# Editing a minibinder against orotidine 5'-phosphate decarboxylase

The target is orotidine 5'-phosphate decarboxylase from Hyphomicrobiales.

Target sequence: MPEFDVWNPSPRERLIVPLDVASVDEACRAVDDLGDAVSFYKLGFQLLYASGFDLINTLKLAGKQVFIDLKLLDIDNTVKCGVESLARLGGTFLTIHAYPHAMRAAVEGRGANDLKLLGVTVMTNFDDEMLKEAGYRERANALVIKRSVQAKAAGMDGVICSAAEASAIRALVGRDLLLVTPGIRPADQSADDQRRIMTPGMAIENGSDYLVVGRPVLNAENRRAAADAIVREIETALDKRGGK

Starting binder sequence: MKKKTKKERIIEILEMLYKVETSSLKFLEENPDFAEGNPPEYEQMKQDFALARKVAKERLEEIKKQ

Structure prediction before any mutation:
């Protein structure tokens, strides 16, 4: 079987689909429907807890990579113990909020296991217009940079950031830190939306390693075709980037 | 010697993560300056941990009834 190399993934392996669905049964149907079109899924606490973590093993047995998106934050021994337990479940990525104490504890808990640790630099689900009005956007940008440098220094494997920030982070931390970027969607025909959209191609060109794409895949009429189109866009953008 | 059943392993992991979510929420409540001037992030994190804690507890109660 081909080995997944987290530091040199194929174009298809760079696409992560979050299973933001109401139930384990819906998640399993989506996975079956997508088949070989998607090889990497993200799970939040609702599905992780609802399945008693069995969904991780189900996905592994189906040959899928699993992103455990728990965003752990806690005092040092609790995070360490949590990561030790989660590392045994066979997931690929685990999120930790990017605060130095929590990140150090997570790296200690991961130890020699294969689990890759991603620091959540700033939560990226906030309304940009609200953030700009409050002046928070400038502080968020500076904080994303600071937390990315701290994540690298702590021995984390990567960070969660917006694709808009990827090039600035890459310039400072180099290629030894994975950049995982949510909020990616294919271009649409609306002229008003074009300048606000971070497309798969743009994200790759900006230096993203992994793209999290949810509703554009899960809500598509043809989910496999939607996933395949995104993968082709990633491949094209990687060729422009020199395949890195 | 008796090996842990699948149900016992699920309960063990859920109890551990329930403690983690509870500790995370308590940490935020005891450290309001943790936000570093990022009020939306701080409040969203508290909401997320509170919900995750609730979901873990509800699942534990469900499994223990079976």
């Amino acid at each position: 079987m081909p080995e997944f190399d987290v530091w040199n993934p194929s174009p298809r392996e760079r696409l992560i689909v979050p299973l933001d669905v109401a139930s384990v049964d819906e998640a399993c149907r989506a996975v079956d429907d997508l088949g070989d079109a998607v090889s990497f899924y993200k799970l939040g606490f609702q599905l992780l807890y609802a399945s008693g973590f069995d969904l991780i093993n189900t996905l592994k047995l189906a040959g899928k990579q699993v992103f455990i998106d728990l965003k752990l934050l806690d005092i040092d021994n609790t995070v360490k113990c949590g990561v030790e337990s989660l590392a045994r479940l066979g997931g690929t990525f685990l999120t930790i909020h990017a605060y130095p104490h929590a990140m150090r504890a997570a790296v200690e808990g991961r130890g020699a296991n294969d689990l890759k640790l991603l620091g959540v630099t700033v939560m990226t689900n906030f309304d940009d217009e609200m953030l700009k009005e409050a002046g928070y956007r400038e502080r968020a940008n500076a904080l994303v940079i600071k937390r990315s440098v701290q994540a690298k220094a702590a021995g984390m494997d990567g960070v969660i950031c917006s694709a808009a920030e990827a090039s600035a982070i890459r310039a400072l931390v180099g290629r030894d830190l994975l950049l995982v970027t949510p909020g990616i969607r294919p271009a649409d025909q609306s002229a008003d939306d074009q300048r606000r959209i971070m497309t798969p191609g743009m994200a790759i060109e900006n230096g993203s390693d992994y793209l999290v794409v949810g509703r554009p895949v899960l809500n598509a009429e043809n989910r496999r075709a939607a996933a395949d189109a995104i993968v082709r866009e990633i491949e094209t953008a990687l060729d422009k980037r020199g395949g890195k | 010697m008796k090996k842990k059943t699948k149900k016992e392993r699920i309960i063990e992991i859920l109890e551990m993560l329930y403690k983690v979510e509870t500790s995370s929420l308590k940490f935020l409540e005891e450290n309001p300056d943790f936000a570093e001037g990022n009020p939306p992030e701080y409040e969203q994190m508290k909401q997320d941990f509170a919900l995750a804690r609730k979901v873990a507890k509800e699942r534990l109660e469900e499994i223990k009834k079976q």

All structures and outcomes here are computed predictions, untested by experiment.

## Design 1: P40E

With P40E, the modelled interface improves. The binder's Pro40, in helix 2, rests against target Phe126, and glutamate keeps that contact. Nearby, the backbone of binder Gly37 gains a hydrogen bond to target Tyr136, so removing the rigid proline may let the adjoining loop settle. This becomes the working design.

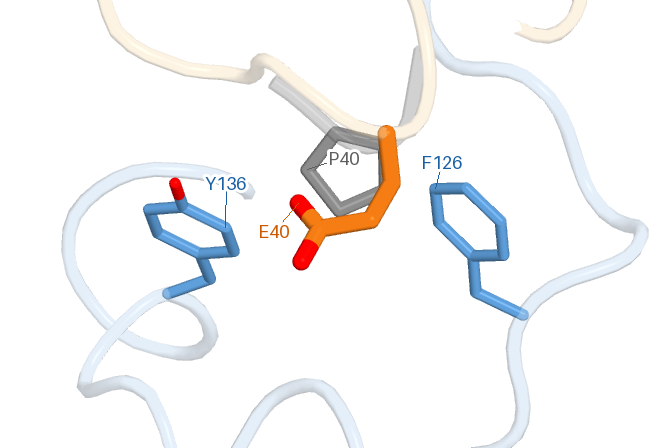
P40E beside target Phe126 and Tyr136, with the old side chain gray, the new one orange and target residues blue. In every panel, a dashed line is a polar contact in that particular model; the description keeps to bonds found in a majority of the models.

## Design 2: F27I

F27I is predicted to be severely damaging. In helix 1, the binder's Phe27 lies against target Ile75, while isoleucine touches both Ile75 and Asp74. The contacts do not explain the loss, though a flat ring may fit this surface better than a branched chain. Phe27 stays.

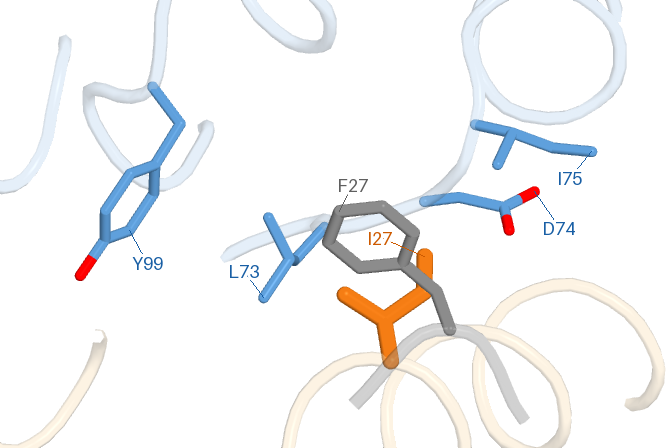
F27I near target Leu73, Asp74, Ile75 and Tyr99.

## Design 3: V20L and F34Y

Combining V20L and F34Y gives a much poorer predicted binder. In the working design, Val20 of helix 1 meets target Thr78 and Val79, and the binder's loop residue Phe34 meets target Leu73 and Tyr99. The variant cannot be placed reliably on the target, so its contacts are unknown, and this pair alone does not show which edit is responsible. Both are dropped.

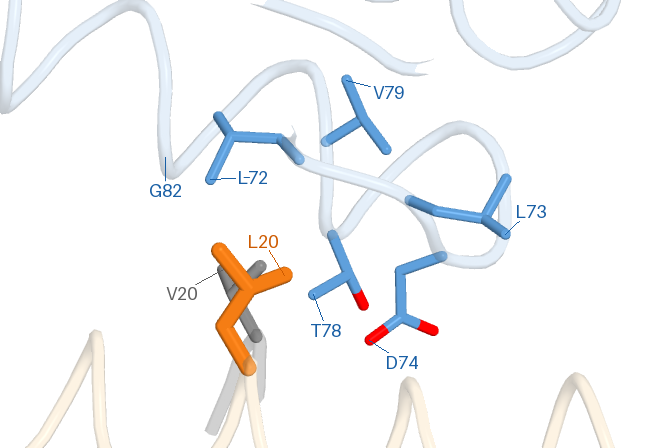
V20L with target Thr78, Val79 and Gly82.

## Design 4: M16L and L17F

Predicted affinity is higher with M16L and L17F, both in helix 1. Binder Leu16 touches target Cys81, as methionine does. Binder Phe17 keeps the leucine's contacts with target Tyr49, Phe53 and Leu86 and also reaches Leu70 and Gly82. Elsewhere, binder Leu14 and Glu21 gain packing, while Ser24 loses its hydrogen bond to the backbone of target Leu73.

The larger ring plausibly fills a hydrophobic pocket more completely, although the two edits are not tested separately. Both enter the working design.

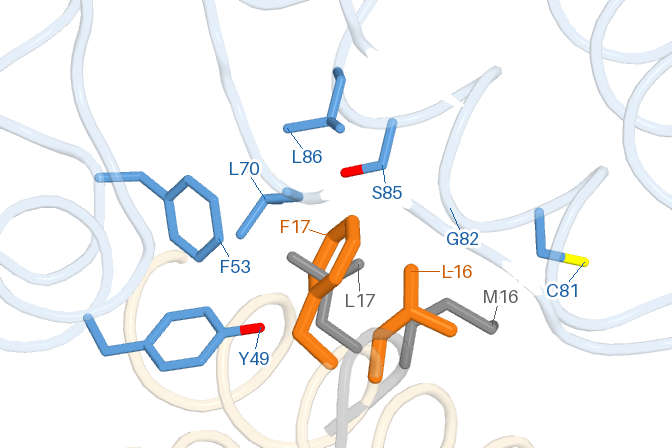
M16L and L17F among target Tyr49, Phe53, Leu70, Cys81 and Leu86.

## Design 5: S24D and L28F

S24D with L28F is predicted to destabilize the complex greatly. Before the edits, binder Ser24 hydrogen-bonds to the backbone of target Asp74, and binder Leu28 leans on target Leu73. No dependable binding arrangement emerges afterward. A carboxylate near the target's aspartate could be repelled, or the new ring could crowd this stretch of helix 1. Neither edit is kept.

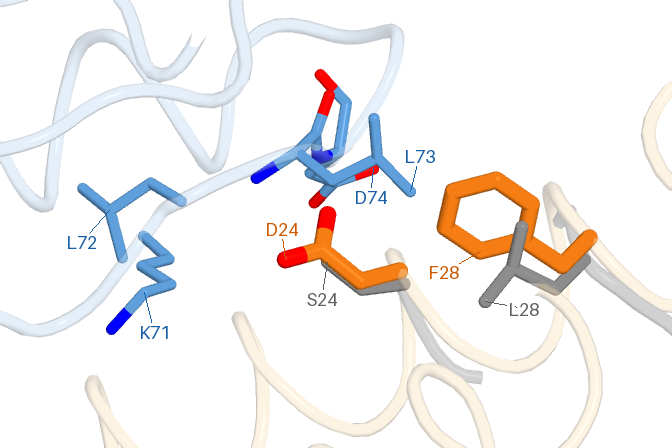
S24D and L28F overlaid on the earlier design's pose, beside target Leu73 and Asp74.

## Design 6: F17T and N38L

The modelled interface deteriorates sharply with F17T and N38L. Binder Thr17 retains only target Tyr49, giving up Phe53, Leu70, Gly82 and Leu86. In the binder's loop, Leu38 keeps the asparagine's contact with target Tyr136 and adds Leu143. The likelier cause is the small, polar threonine leaving the hydrophobic pocket underfilled. The working design is unchanged.

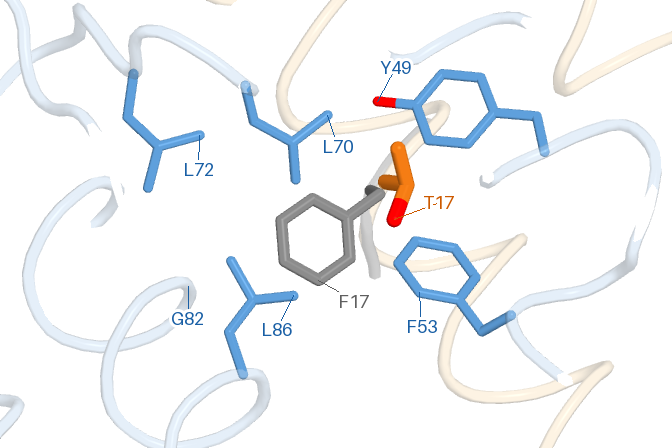
F17T with target Tyr49, Phe53, Leu70 and Leu86.

## Design 7: A56E

A56E makes predicted affinity far lower. The binder's Ala56, in helix 2, sits against target Tyr49, and the glutamate variant has no trustworthy pose from which to read contacts. A long, charged side chain is probably hard to bury against that ring. Alanine is retained.

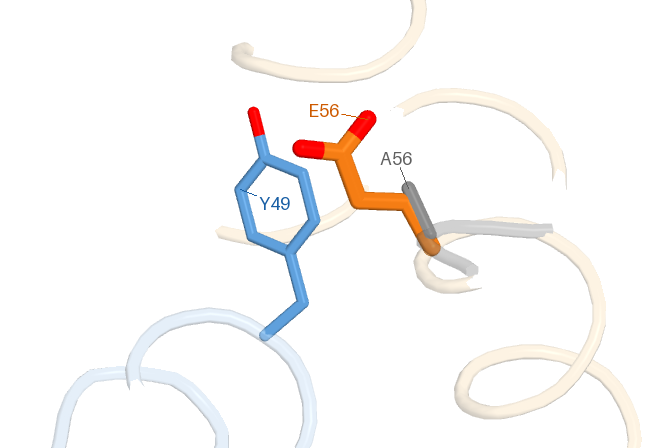
A56E overlaid on the earlier design's pose, next to target Tyr49.

## Design 8: F34Y

On its own, F34Y is predicted to be tolerated, with no clear gain. Binder Tyr34 preserves the phenylalanine's packing with target Leu73, Tyr99 and His101 and adds a hydrogen bond to His101. That bond may only repay the cost of taking the hydroxyl out of water. The result points toward V20L as the problem in design 3, although the surrounding sequence has since changed. The working design keeps Phe34.

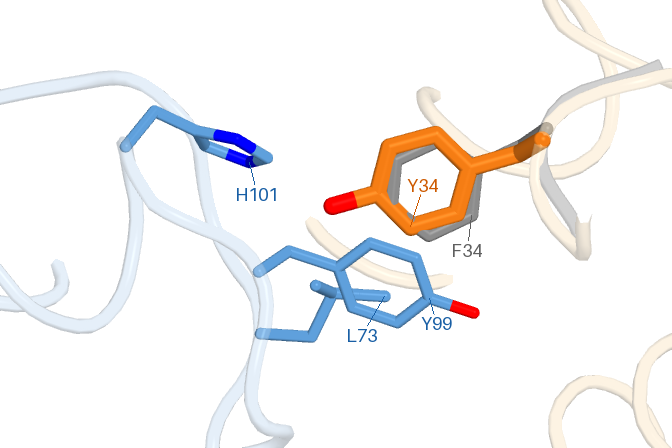
F34Y beside target Leu73, Tyr99 and His101.

## Design 9: V20H and N38L

Together, V20H and N38L are predicted to be advantageous. Binder His20 keeps the valine's contact with target Thr78 and adds Gly82. Where binder Asn38 touches only target Tyr136, leucine also reaches Val122, Ala140 and Leu143, a largely nonpolar patch that should suit it. Binder Ser24 and the Phe34 backbone gain hydrogen bonds, while Leu16 loses touch with target Cys81.

Neither edit can be credited alone, but the result supports F17T as the liability in design 6. It also suggests that any trouble with leucine at position 20 is not simply a matter of size. Both edits join the working design.

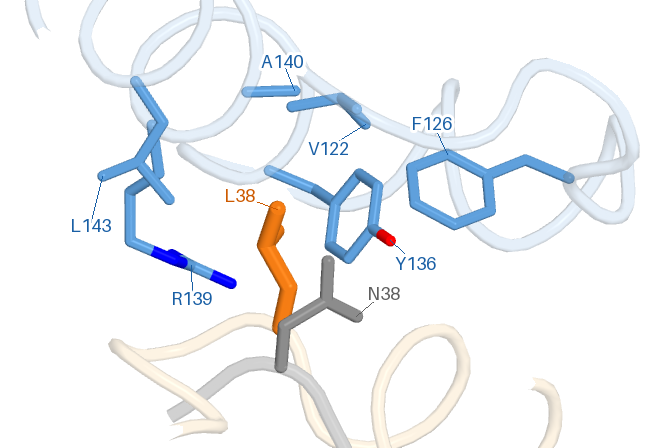
N38L among target Val122, Tyr136, Ala140 and Leu143.

## Design 10: D48Y and A56V

D48Y and A56V leave predicted affinity about level. In helix 2, binder Asp48 only grazes target Phe45 and Met123, whereas tyrosine lies against Phe45, Leu70 and Lys71 and hydrogen-bonds to the target backbone at Asp69 and Leu70. Binder Val56 keeps the alanine's contact with target Tyr49. Why the added contacts bring no net benefit is unclear, and the pair is set aside.

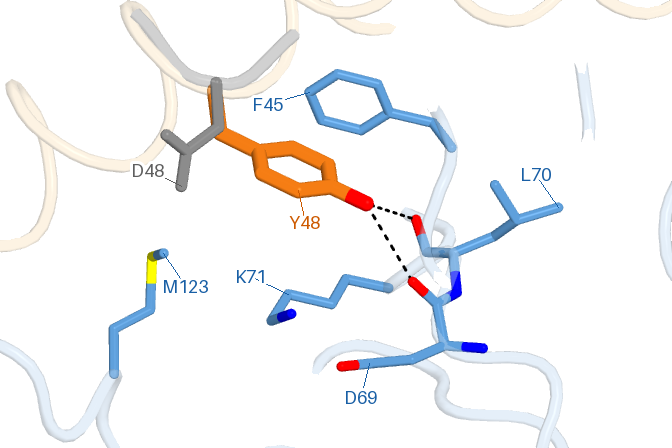
D48Y with target Phe45, Asp69, Leu70 and Lys71.

## Design 11: S24A and A56V

The modelled interface holds steady with S24A and A56V. Binder Ala24 loses the serine's hydrogen bonds with target Leu73 and Asp74 and only brushes them, while Val56 again meets target Tyr49. Packing is both gained and lost elsewhere along helix 1. The serine's bonds appear dispensable here, at least when the replacement is small and uncharged. Neither edit is carried forward.

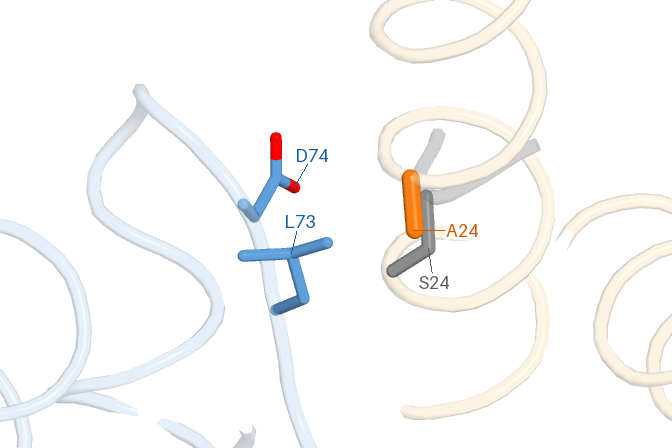
S24A next to target Leu73 and Asp74.

## Design 12: F34M and V55M

F34M with V55M yields a comparable predicted binder. Binder Met34 still contacts target Leu73 and Tyr99 and keeps its backbone hydrogen bond to Tyr99, but loses His101. In helix 2, binder Met55 keeps the valine's contacts with target Phe45 and Gln46 but loses Tyr49. Flexible, nonpolar methionine seems an adequate substitute at both sites. The working design stays as it is.

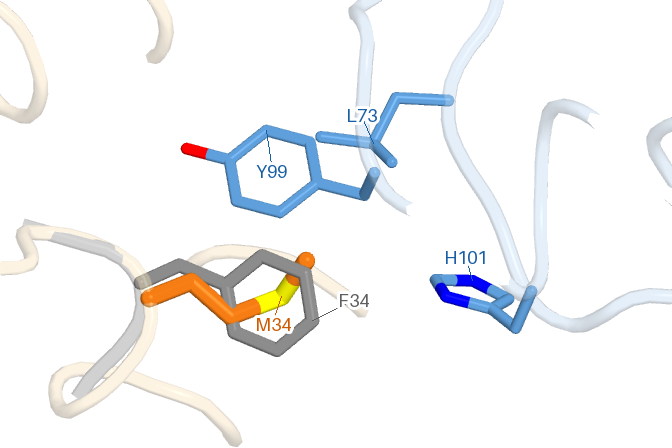
F34M near target Leu73, Tyr99 and His101.

## Design 13: I10F and L14K

I10F plus L14K is predicted to be highly damaging. Early in helix 1, binder Ile10 and Leu14 both cover target Gly52, and Leu14 also touches target Tyr49. The variant's placement is too uncertain to assign new contacts. A bulky ring may not fit so near the target backbone, or lysine may bring a charge into nonpolar packing. Both edits are discarded.

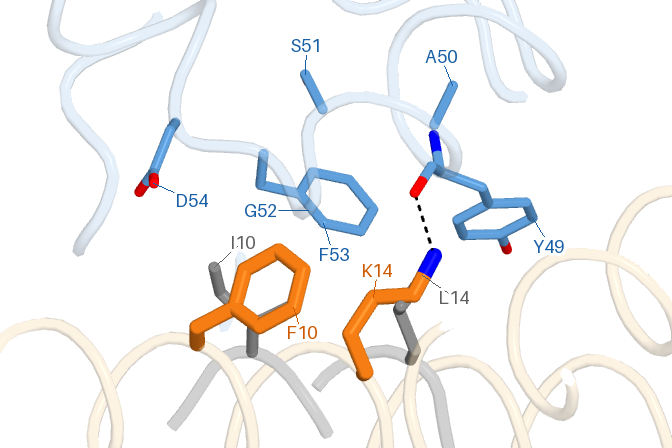
I10F and L14K overlaid on the earlier design's pose, near target Tyr49, Gly52 and Phe53.

## Design 14: I13L and F27L

Predicted affinity hardly moves with I13L and F27L. Binder Leu13 meets target Phe53 and Leu89, just as isoleucine does. Binder Leu27 keeps target Asp74 but loses the ring's contacts with Leu73, Ile75 and His101. An aromatic ring therefore seems unnecessary here, and the loss in design 2 may instead reflect isoleucine's branching next to the helix backbone. The edits are not adopted.

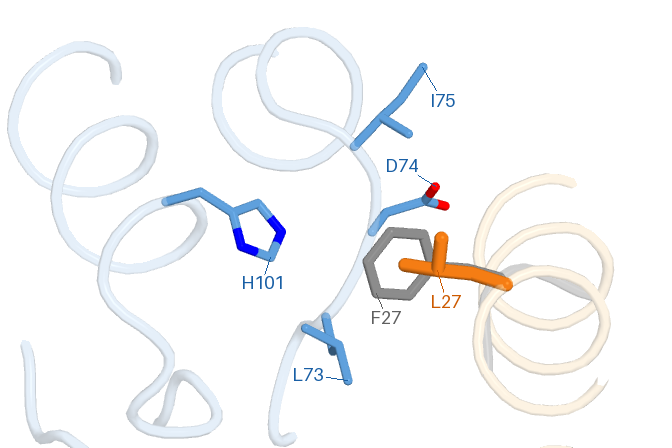
F27L with target Leu73, Asp74, Ile75 and His101.

## Design 15: F34H and E36D

F34H and E36D, both in the binder's loop, are predicted to destabilize the complex. Binder His34 makes no lasting contact, giving up target Leu73, Tyr99 and His101. The shorter Asp36 still touches target Leu143, but its salt bridge moves from target Arg147 to Lys146. Since tyrosine and methionine are tolerated at position 34, histidine may be too polar, though the shifted salt bridge could also contribute. Phe34 and Glu36 remain.

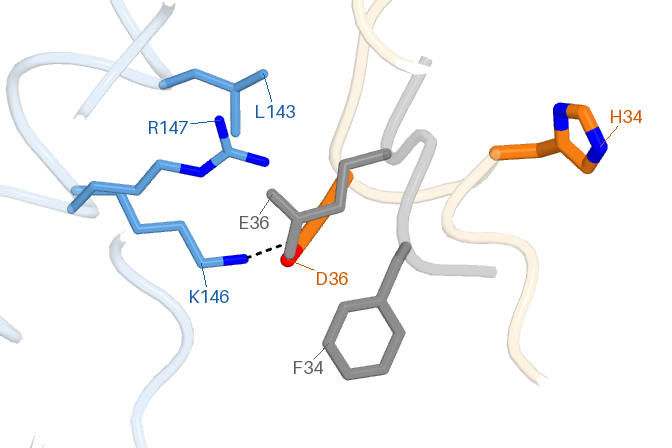
F34H and E36D, with the old binder overlaid on the new pose, near target Leu143, Lys146 and Arg147.

## Design 16: L14E and R59N

With L14E and R59N, the design is a far poorer predicted binder. In the working design, Leu14 contacts target Tyr49 and Gly52, while Arg59 of helix 2 lies along target Tyr49 and Ala50 and hydrogen-bonds to the Ala50 backbone. The edited binder finds no convincing pose. Glutamate may bury a charge, and asparagine may be too short to replace arginine, but their effects cannot be separated. Neither is kept.

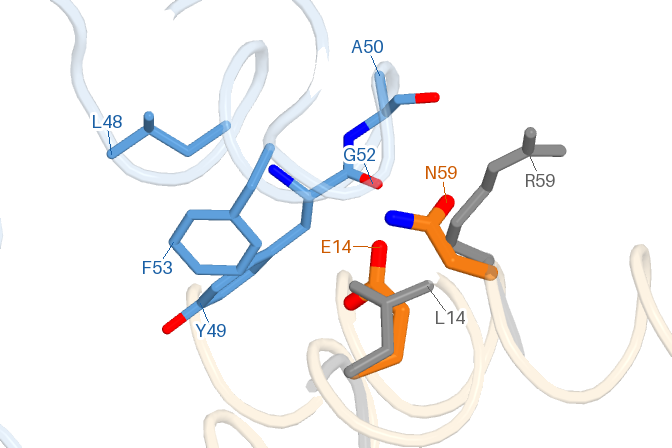
L14E and R59N overlaid on the earlier design's pose, beside target Tyr49, Ala50 and Gly52.

## Design 17: L51E

L51E is predicted to be tolerated, with essentially no change. Like the leucine it replaces in helix 2, binder Glu51 rests on target Phe45. Its methylene groups may supply the packing while its charge stays exposed to water. The working design keeps Leu51.

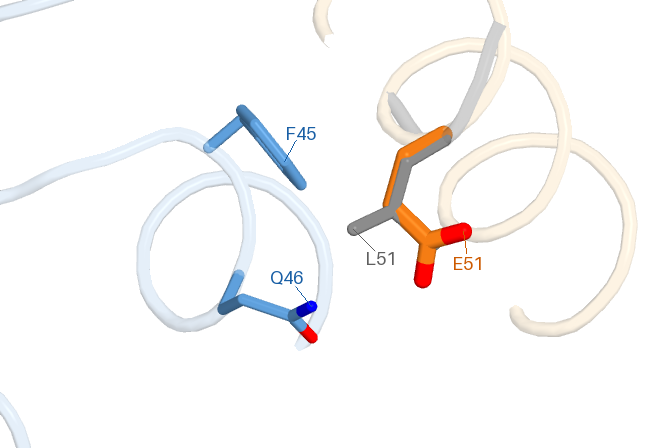
L51E beside target Phe45 and Gln46.

## The resulting binder

The best overall is design 9, which carries M16L, L17F, V20H, N38L and P40E. It is a far better predicted binder than the starting sequence, and its interface is modelled with confidence.

Final binder sequence: MKKKTKKERIIEILELFYKHETSSLKFLEENPDFAEGLPEEYEQMKQDFALARKVAKERLEEIKKQ

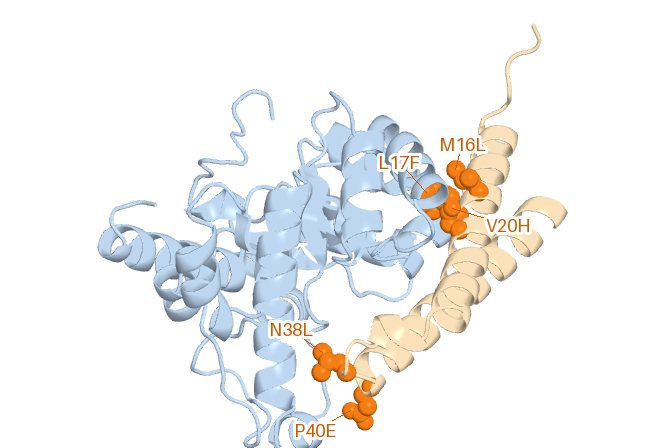
The whole final complex, with the target pale blue, the binder pale orange and side chains that differ from the start as orange spheres.

## What the target wants from a binder

The predictions favor nonpolar packing around target Tyr49, Phe53 and Leu86. A large hydrophobic side chain at binder position 17, phenylalanine in the best design, sits at its center. Binder Ile10, Ile13, Leu14, Val55 and Arg59 surround it, along with a small nonpolar residue at 56.

Along the target surface around Leu73 and Tyr99, the models favor a small, uncharged residue at binder position 24, phenylalanine or leucine at 27, and phenylalanine, tyrosine or methionine at 34. Binder His20 against target Thr78 and binder Leu38 against the patch around target Leu143 are favored as a pair. Glutamate is preferred to proline at binder position 40, and nearby Glu36 and Glu41 form modelled salt bridges with target Arg147.

The clearest things to avoid are isoleucine at binder position 27 and glutamate at 56. Paired edits also argue, less directly, against a charge at 14 or 24, threonine at 17, leucine at 20 and histidine at 34. Extra contacts alone, as with tyrosine at 34 or 48, do not ensure higher predicted affinity.